Designing a nanobody against Sebaldella dephospho-CoA kinase

How do you grip a surface where oily side chains lie among charges of both signs? This mostly helical site on dephospho-CoA kinase from Sebaldella mixes leucine and valine with arginine, aspartate and a polar stretch of asparagine and serine. The structures here are computed, so read every effect on binding as a prediction, never a measurement.

Target: MVLGITGGIATGKTAVSNILQEMGFDIIDMDIISREVIKLPEIIEMLTKEFGTDILNNGGIDRKKLRNAVFDSREKVDRLDSIMHPAIIKISKEKIKELKDMKKKLIVVVIPLLFEVNLEYLADKILLVAASREKQTERIIKRDNTNRTDAENIINSQMSLDEKRKKSDYIIENNGNLSELRRKVLEFLNNLNYTGENI

Starting nanobody: QVQLQESGGGLVQAGGSLRLSCAASGSILSFDVVGWYRQAPGKQRELLASINSRGETNYADSVKDRFTISRDNAKNTVYLQINSLKPEDTAVYYCNSLVYTLIGFTVEYWGQGTQVTVSS

Structure prediction before any mutation:
């Protein structure tokens, strides 16, 4: 079974995937893949040709400089995504196929923006890591050193968690501490086994 | 270059209404969210309403009964209908948009603003 894990901004999907990794599950994380892709020589060459050498620091892509290169143009953002997206998807599919060929019972794929970029087809079942709007707001303010109104605007830019709850097969609400979250992950895994579903 | 242009501000009597427009130089659906902010002199900028690319709307509690955000995809325009205006609604009103990239950062665009002045 391919389990897709998604969430909203600051809902803690990475914390869930870390807990699963500690339990011995193989994790395919598309955020990690994106950071690997941006280091590939052919990707660096394509980005440099598109945006100039000013995006480089020590021979690699500097994220802040790349952001500054695209911030004034939707067309530049689209070109950035058109370079990055196909490579991220290709590598993700290759890793899923490798684990399927090894006959792994549960393959975990962490897919940020799963619904927003229509990646539902990559997974057999979807686990949503959700949180209350208040928790998301507090976590974004602290994480990004920003204010409440800007944090709210960022939350509003993504598909609402209520809509994501309706589209997901499983939900973990992450409104507490790490100990509480670990307990919910264990309950989720037990429910998969208790219903007679093979992992 | 992304350009957002606000219009529809002006002077209005208390109890009156205005319709603010935010026109985009490209497709309005290419933004992940379009929002309306306001800023009165000496105050922090506040988010009033937003509409995302899926049509989901959100409102600040202070305005949810008086303000309505809407989108006309054919005209590439987001509107803010502002009703039952009070002197404390006097501010510069800004259109804002966000795009997030697949590599995990966001890009934000602002309009120049339009003045709304409510006389008592």
């Amino acid at each position: 079974m391919v389990l897709g894990i998604t969430g909203g901004i600051a809902t803690g999907k990475t914390a869930v995937s870390n807990i699963l990794q500690e339990m011995g599950f193989d994790i395919i994380d598309m955020d990690i893949i994106s950071r690997e892709v941006i280091k590939l020589p052919e990707i660096i060459e394509m980005l440099t040709k598109e945006f100039g050498t000013d995006i480089l620091n020590n021979g690699g892509i500097d994220r802040k400089k790349l952001r500054n290169a695209v911030f004034d143009s939707r067309e530049k953002v689209d070109r950035l995504d058109s370079i990055m997206h196909p490579a991220i998807i290709k590598i993700s599919k290759e890793k899923i196929k490798e684990l399927k060929d090894m006959k792994k019972k549960l393959i975990v794929v962490v897919i940020p923006l799963l619904f927003e970029v229509n990646l539902e087809y990559l997974a057999d079942k979807i686990l949503l890591v959700a949180a209350s709007r208040e928790k998301q707001t507090e976590r974004i303010i602290k994480r990004d050193n920003t204010n409440r109104t800007d944090a709210e605007n960022i939350i509003n830019s993504q598909m609402s968690l209520d809509e994501k709850r309706k589209k997901s097969d499983y939900i973990i609400e992450n409104n507490g501490n790490l100990s509480e979250l670990r307990r919910k992950v264990l309950e989720f895994l037990n429910n998969l086994n208790y219903t007679g579903e093979n992992i | 270059q992304v350009q957002l242009q606000e219009s529809g501000g002006g002077l209005v009597q208390a109890g009156g209404s205005l319709r603010l427009s935010c026109a985009a130089s490209g497709s309005i659906l290419s933004f992940d969210v379009v929002g309306w902010y306001r800023q009165a002199p000496g105050k922090q900028r506040e988010l009033l309403a937003s509409i995302n690319s899926r049509g989901e709307t959100n409102y600040a509690d202070s305005v949810k009964d008086r303000f309505t955000i809407s989108r006309d995809n054919a005209k590439n325009t987001v509107y803010l209908q502002i009703n039952s205006l009070k002197p404390e609604d006097t501010a510069v009103y800004y259109c804002n948009s966000l795009v997030y990239t697949l590599i995990g950062f966001t890009v934000e665009y602002w309009g120049q603003g339009t003045q709304v002045t409510v006389s008592s």

Numbering runs sequentially along each chain, without an antibody scheme. Mutations are always in the nanobody, and each variant is built on and compared with the working design, the best so far.

1. What happens to binding if we go with V33S+V99Y? V33 rests against target N156 and S157, and V99 against target R74. Prediction: It improves greatly. S33 keeps only S157, while Y99 holds R74, adds target V77 and hydrogen-bonds to target D81. A ring tipped with a hydroxyl plausibly suits this mixed patch, though the mutations share the credit. This becomes the working design.

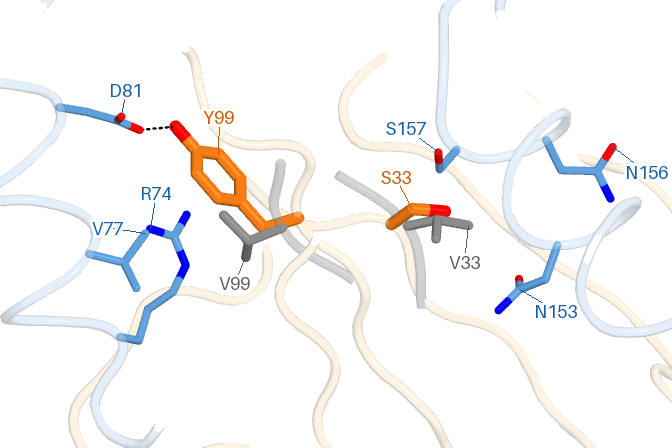
V99Y and V33S near target R74, V77, D81 and S157, with old side chains gray, new ones orange and target residues blue. Each close-up shows one of several predicted models, with close polar atoms joined by dashes; the text counts only contacts that most of the models share.

2. What does N58L+Y109N do to the strength of the complex? N58 hydrogen-bonds to target N156, and Y109 to the backbone of target F71 and R74. Prediction: It weakens it severely. No reliable pose emerges, so we cannot read new contacts. Disturbing two separate polar anchors may be too much, and we keep neither mutation.

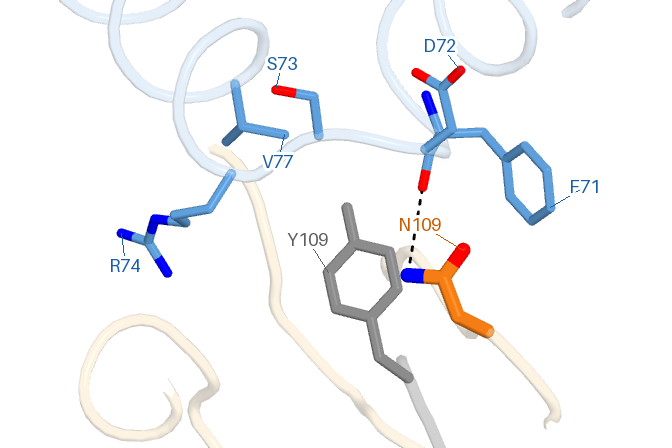
Y109N with target F71, D72 and R74.

3. We need a binder at least as good as the working design. Does N58Y+Y99E clear that bar? N58 bonds to target N156, while Y99 touches target R74, V77 and D81. Prediction: No, it falls far short. Y58 packs against target R133 and N156 without the hydrogen bond. E99 forms a salt bridge with R74 but sits near target D78 and D81, where repulsion may outweigh that gain.

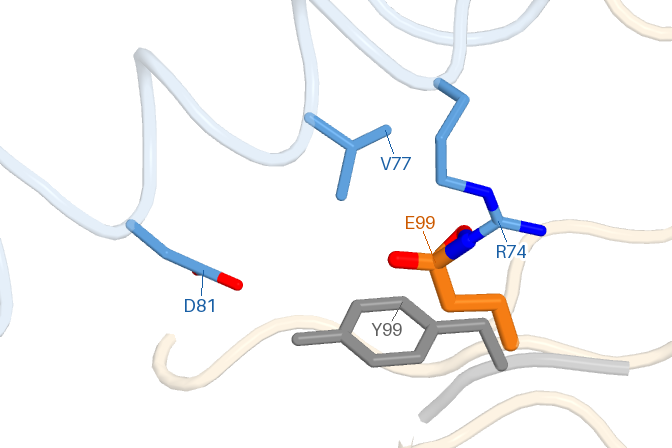
Y99E with target R74, V77 and D81.

4. How does binding respond to F31K+T106I? F31 only grazes target R74, and T106 target R67. Prediction: It improves. K31 pairs with target D78, while I106 makes a backbone hydrogen bond to R67 and packs against target I154. Two underused positions seem to find complementary partners, although the K31 bridge comes and goes in later models. Both mutations carry forward.

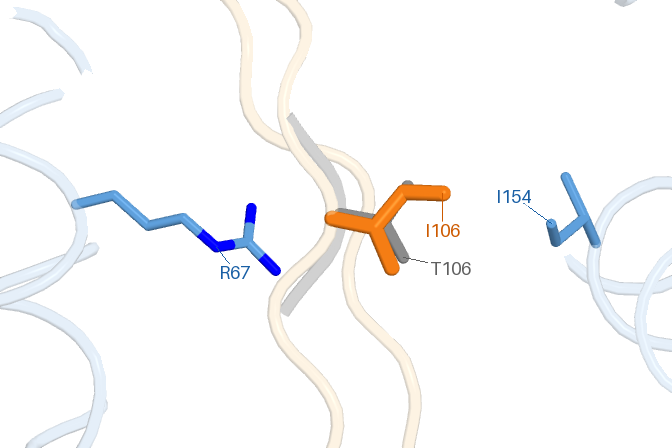
T106I with target R67 and I154.

5. What does R54F+Y100I do to the complex? R54 lies against target M159, and Y100 against target L113. Prediction: It strengthens it. F54 covers M159 and target E116, I100 makes only glancing contacts, and nanobody R45 gains a salt bridge to target D150. An aromatic ring beside methionine may help, but we cannot separate the contributions. This is the new working design.

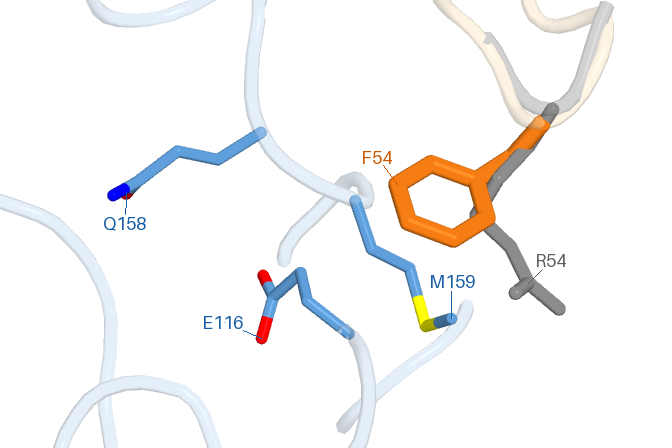
R54F with target E116, Q158 and M159.

6. Does F54V+L102D hold up against the working design? F54 touches target E116 and M159; L102 packs against target D81 and H85, its backbone bonding to D81. Prediction: No, it falls short. V54 retains only M159. D102 gains a hydrogen bond to H85 but brings negative charge beside D81, a likely cost. We leave both behind.

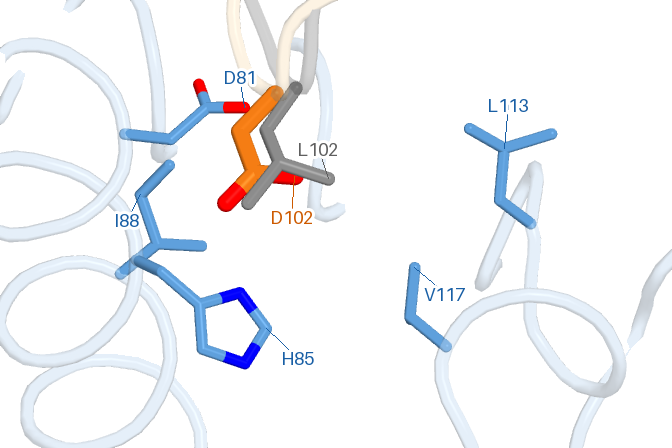
L102D with target D81 and H85.

7. What happens if we go with G26E+S33K? G26 hardly reaches target R74, and S33 sits against target S157. Prediction: Binding gets weaker. E26 finds little to hold. K33 hydrogen-bonds to target N153, but nanobody Y37 loses its packing there and the R45 bridge disappears. Perhaps the long lysine unsettles its neighbors.

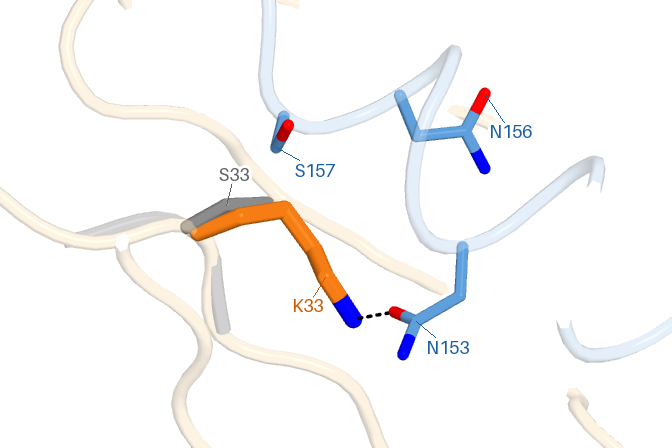
S33K with target N153, N156 and S157.

8. What does T101K+I103L do to the strength of the complex? T101 brushes target V77 and D81; I103 packs against target L80 and M84, with a backbone bond to target R63. Prediction: It weakens it. K101 bridges to D81 but approaches the positive target R74. L103 keeps its packing, while the backbone bonds from positions 102 and 103 vanish. Charge repulsion may contribute, though neither mutation is tested alone.

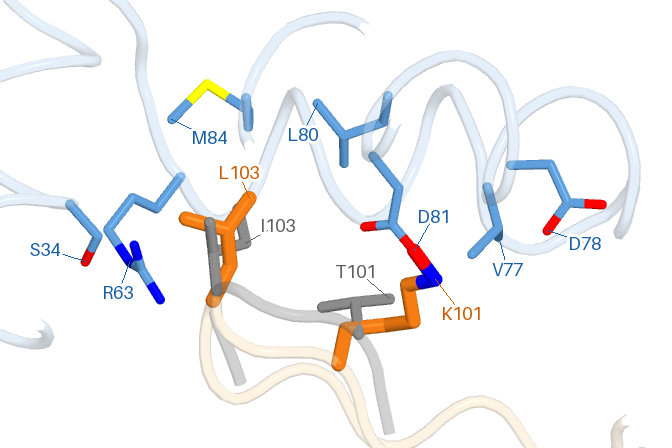
I103L and T101K with target R63, V77, L80, D81 and M84.

9. Is G26F+I103W at least as good as the working design? G26 has scant contact with target R74, and I103 engages target R63, L80 and M84. Prediction: Yes, it roughly matches it. F26 packs against R74, and W103 adds target I88 and a hydrogen bond to target D81. These gains may offset losing the same two backbone bonds. A tie leaves the working design in place.

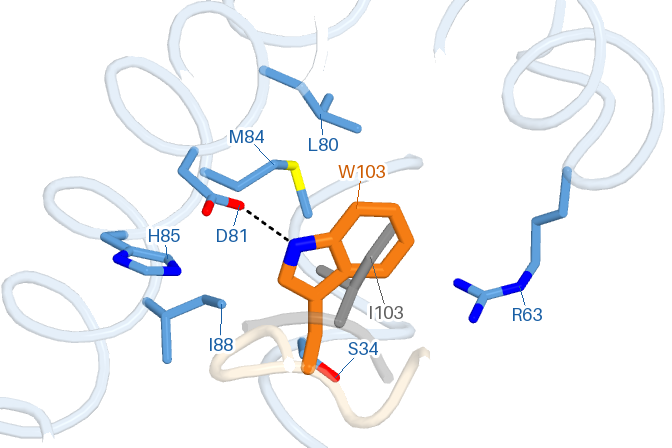
I103W with target L80, D81, M84 and I88.

10. What happens to binding with I100L+F105I? I100 skims target I154, S157 and Q158, while F105 lies across target R63, L66, R67 and L80. Prediction: Little changes. L100 stays peripheral, and I105 retains the two arginines. The ring's wider reach appears dispensable.

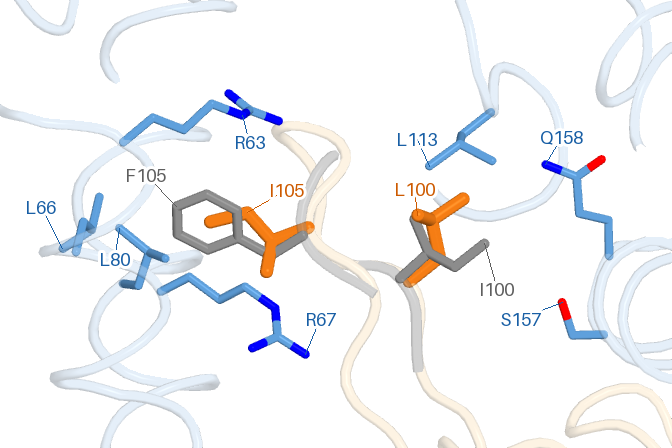
F105I and I100L with target R63, L66, R67, L80 and Q158.

11. What does S50T+F54N do to the complex? S50 hydrogen-bonds to target N156, and F54 rests on target E116 and M159. Prediction: Nothing notable. T50 preserves the bond, presumably because it still offers a hydroxyl, and adds packing. N54 scarcely meets M159, which cautions us against crediting the ring for variant 5.

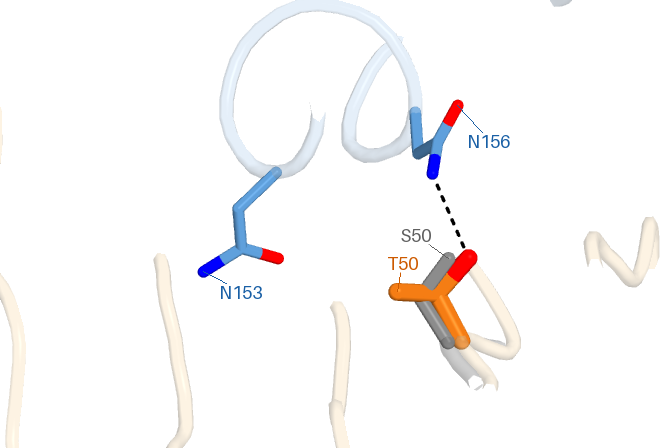
S50T with target N153 and N156.

12. Does L102Y+I106R meet the working design's standard? L102 contacts target D81 and H85, and the backbone of I106 bonds to target R67. Prediction: Yes, it is about level. Both backbone bonds survive, and Y102 reaches target V117. R106 bridges to target D150 as nanobody R45 lets go, so we may simply be trading one salt bridge for another.

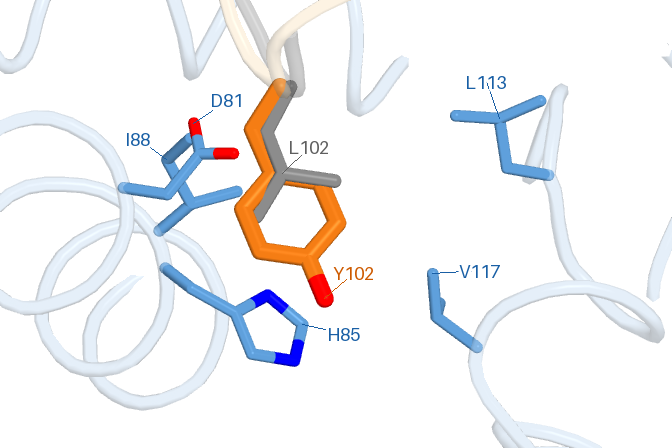
L102Y with target D81, H85 and V117.

13. What happens if we choose S33D+N52R? S33 and N52 both touch target S157, and N52 hydrogen-bonds to the backbone of target N156 and Q158. Prediction: Binding gets much weaker. D33 almost loses contact, although R52 bonds to the backbone of all three. Nanobody Y37, R45 and L47 each lose a contact, suggesting that the new charges or bulk shift the framework's seating.

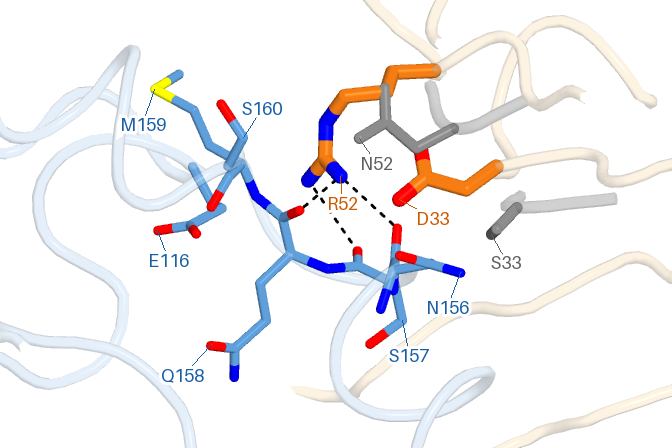
N52R and S33D with target N156, S157, Q158 and M159.

14. How does L102V+F105I affect the strength of the complex? L102 meets target D81 and H85, and F105 spans target R63, L66, R67 and L80. Prediction: It stays about the same. V102 keeps its predecessor's contacts, and I105 gives up only L80. Smaller hydrophobic side chains apparently suffice here.

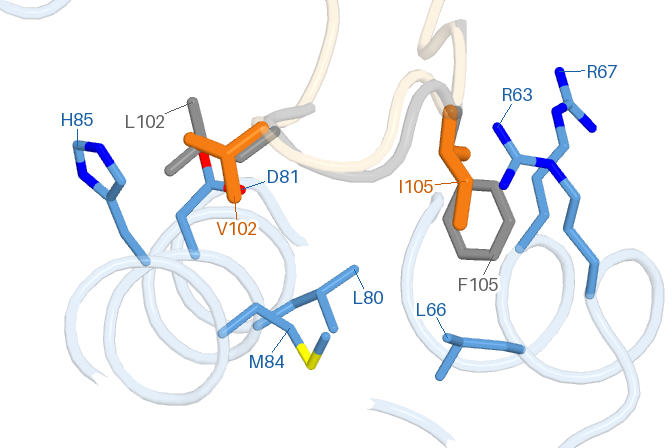
F105I and L102V with target R63, L66, R67, D81 and H85.

15. Can S50K+N52D at least equal the working design? S50 hydrogen-bonds to target N156, and N52 to the backbone of N156 and target Q158. Prediction: No, it falls well below it. K50 merely packs against N156, D52 hardly engages, and the framework contacts lost in variant 13 go again. Aspartate lacks asparagine's hydrogen-bond donor, which could explain part of the loss.

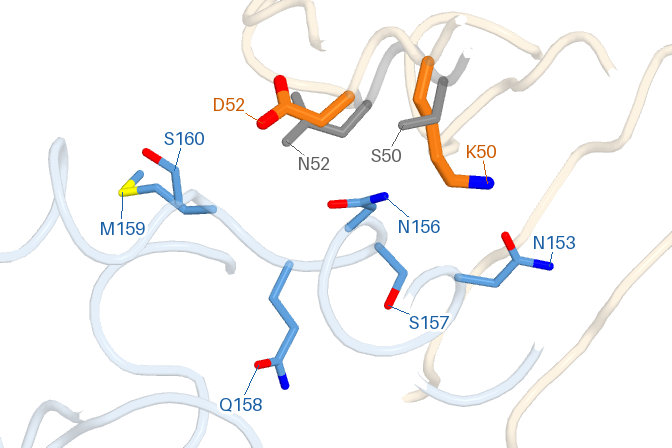
N52D and S50K with target N156, S157 and Q158.

16. What happens to binding with D32E+L102N? D32 forms a salt bridge with target R74, and L102 touches target D81 and H85. Prediction: It is roughly unchanged. E32 keeps the bridge, while N102 keeps the backbone bond to D81 and adds a hydrogen bond to H85. Since neutral asparagine is tolerated, charge looks the likelier problem with D102 in variant 6.

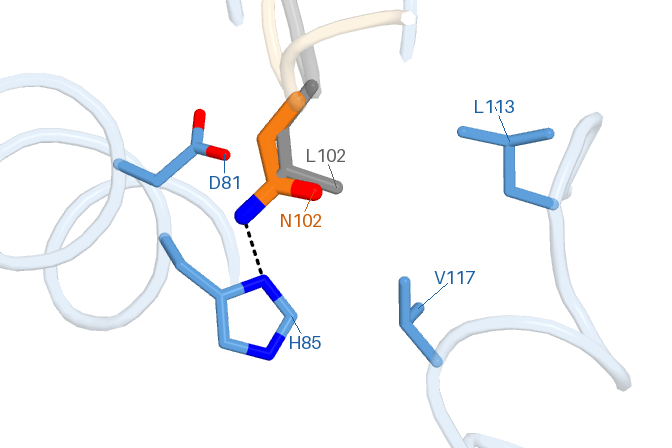
L102N with target D81 and H85.

The best design overall is variant 5, carrying F31K+V33S+R54F+V99Y+Y100I+T106I. It has a confidently modeled interface and is predicted to bind far better than the starting nanobody.

Final nanobody: QVQLQESGGGLVQAGGSLRLSCAASGSILSKDSVGWYRQAPGKQRELLASINSFGETNYADSVKDRFTISRDNAKNTVYLQINSLKPEDTAVYYCNSLYITLIGFIVEYWGQGTQVTVSS

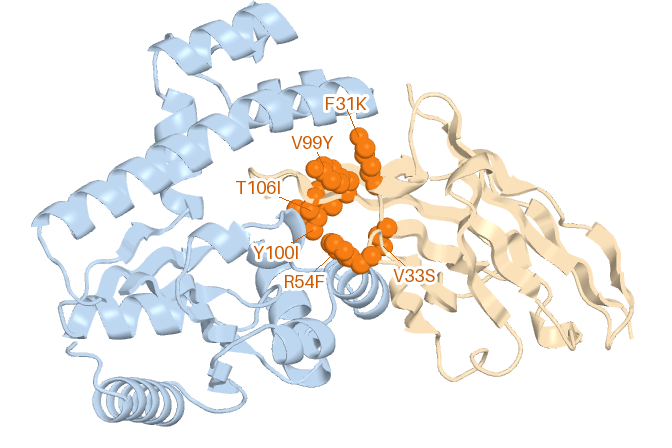
The final complex, with the target pale blue, the nanobody pale orange and side chains that differ from the start as orange spheres.

So what does this target want? Along target N153 to Q158, the predictions favor compact, neutral, polar partners: serine at nanobody position 33, a hydroxyl at 50, and asparagine at 52 and 58. Framework Y37 and L47 support this side.

Around target R74, V77 and D81, they favor tyrosine at nanobody 99, with an acid at 32 and Y109 also engaging R74. Hydrophobic side chains at 103 and 105 cover the patch around target L80, M84 and R67, with some freedom in size. Position 102 accepts varied neutral residues, while 54 and 100 appear permissive.

The predictions disfavor charge at nanobody 33, 50 and 52, acids at 99 or 102 beside target D81, and lysine at 101 near target R74. Because mutations come in pairs, these preferences remain inferences. Before counting a salt bridge as a gain, check which like charges sit beside it.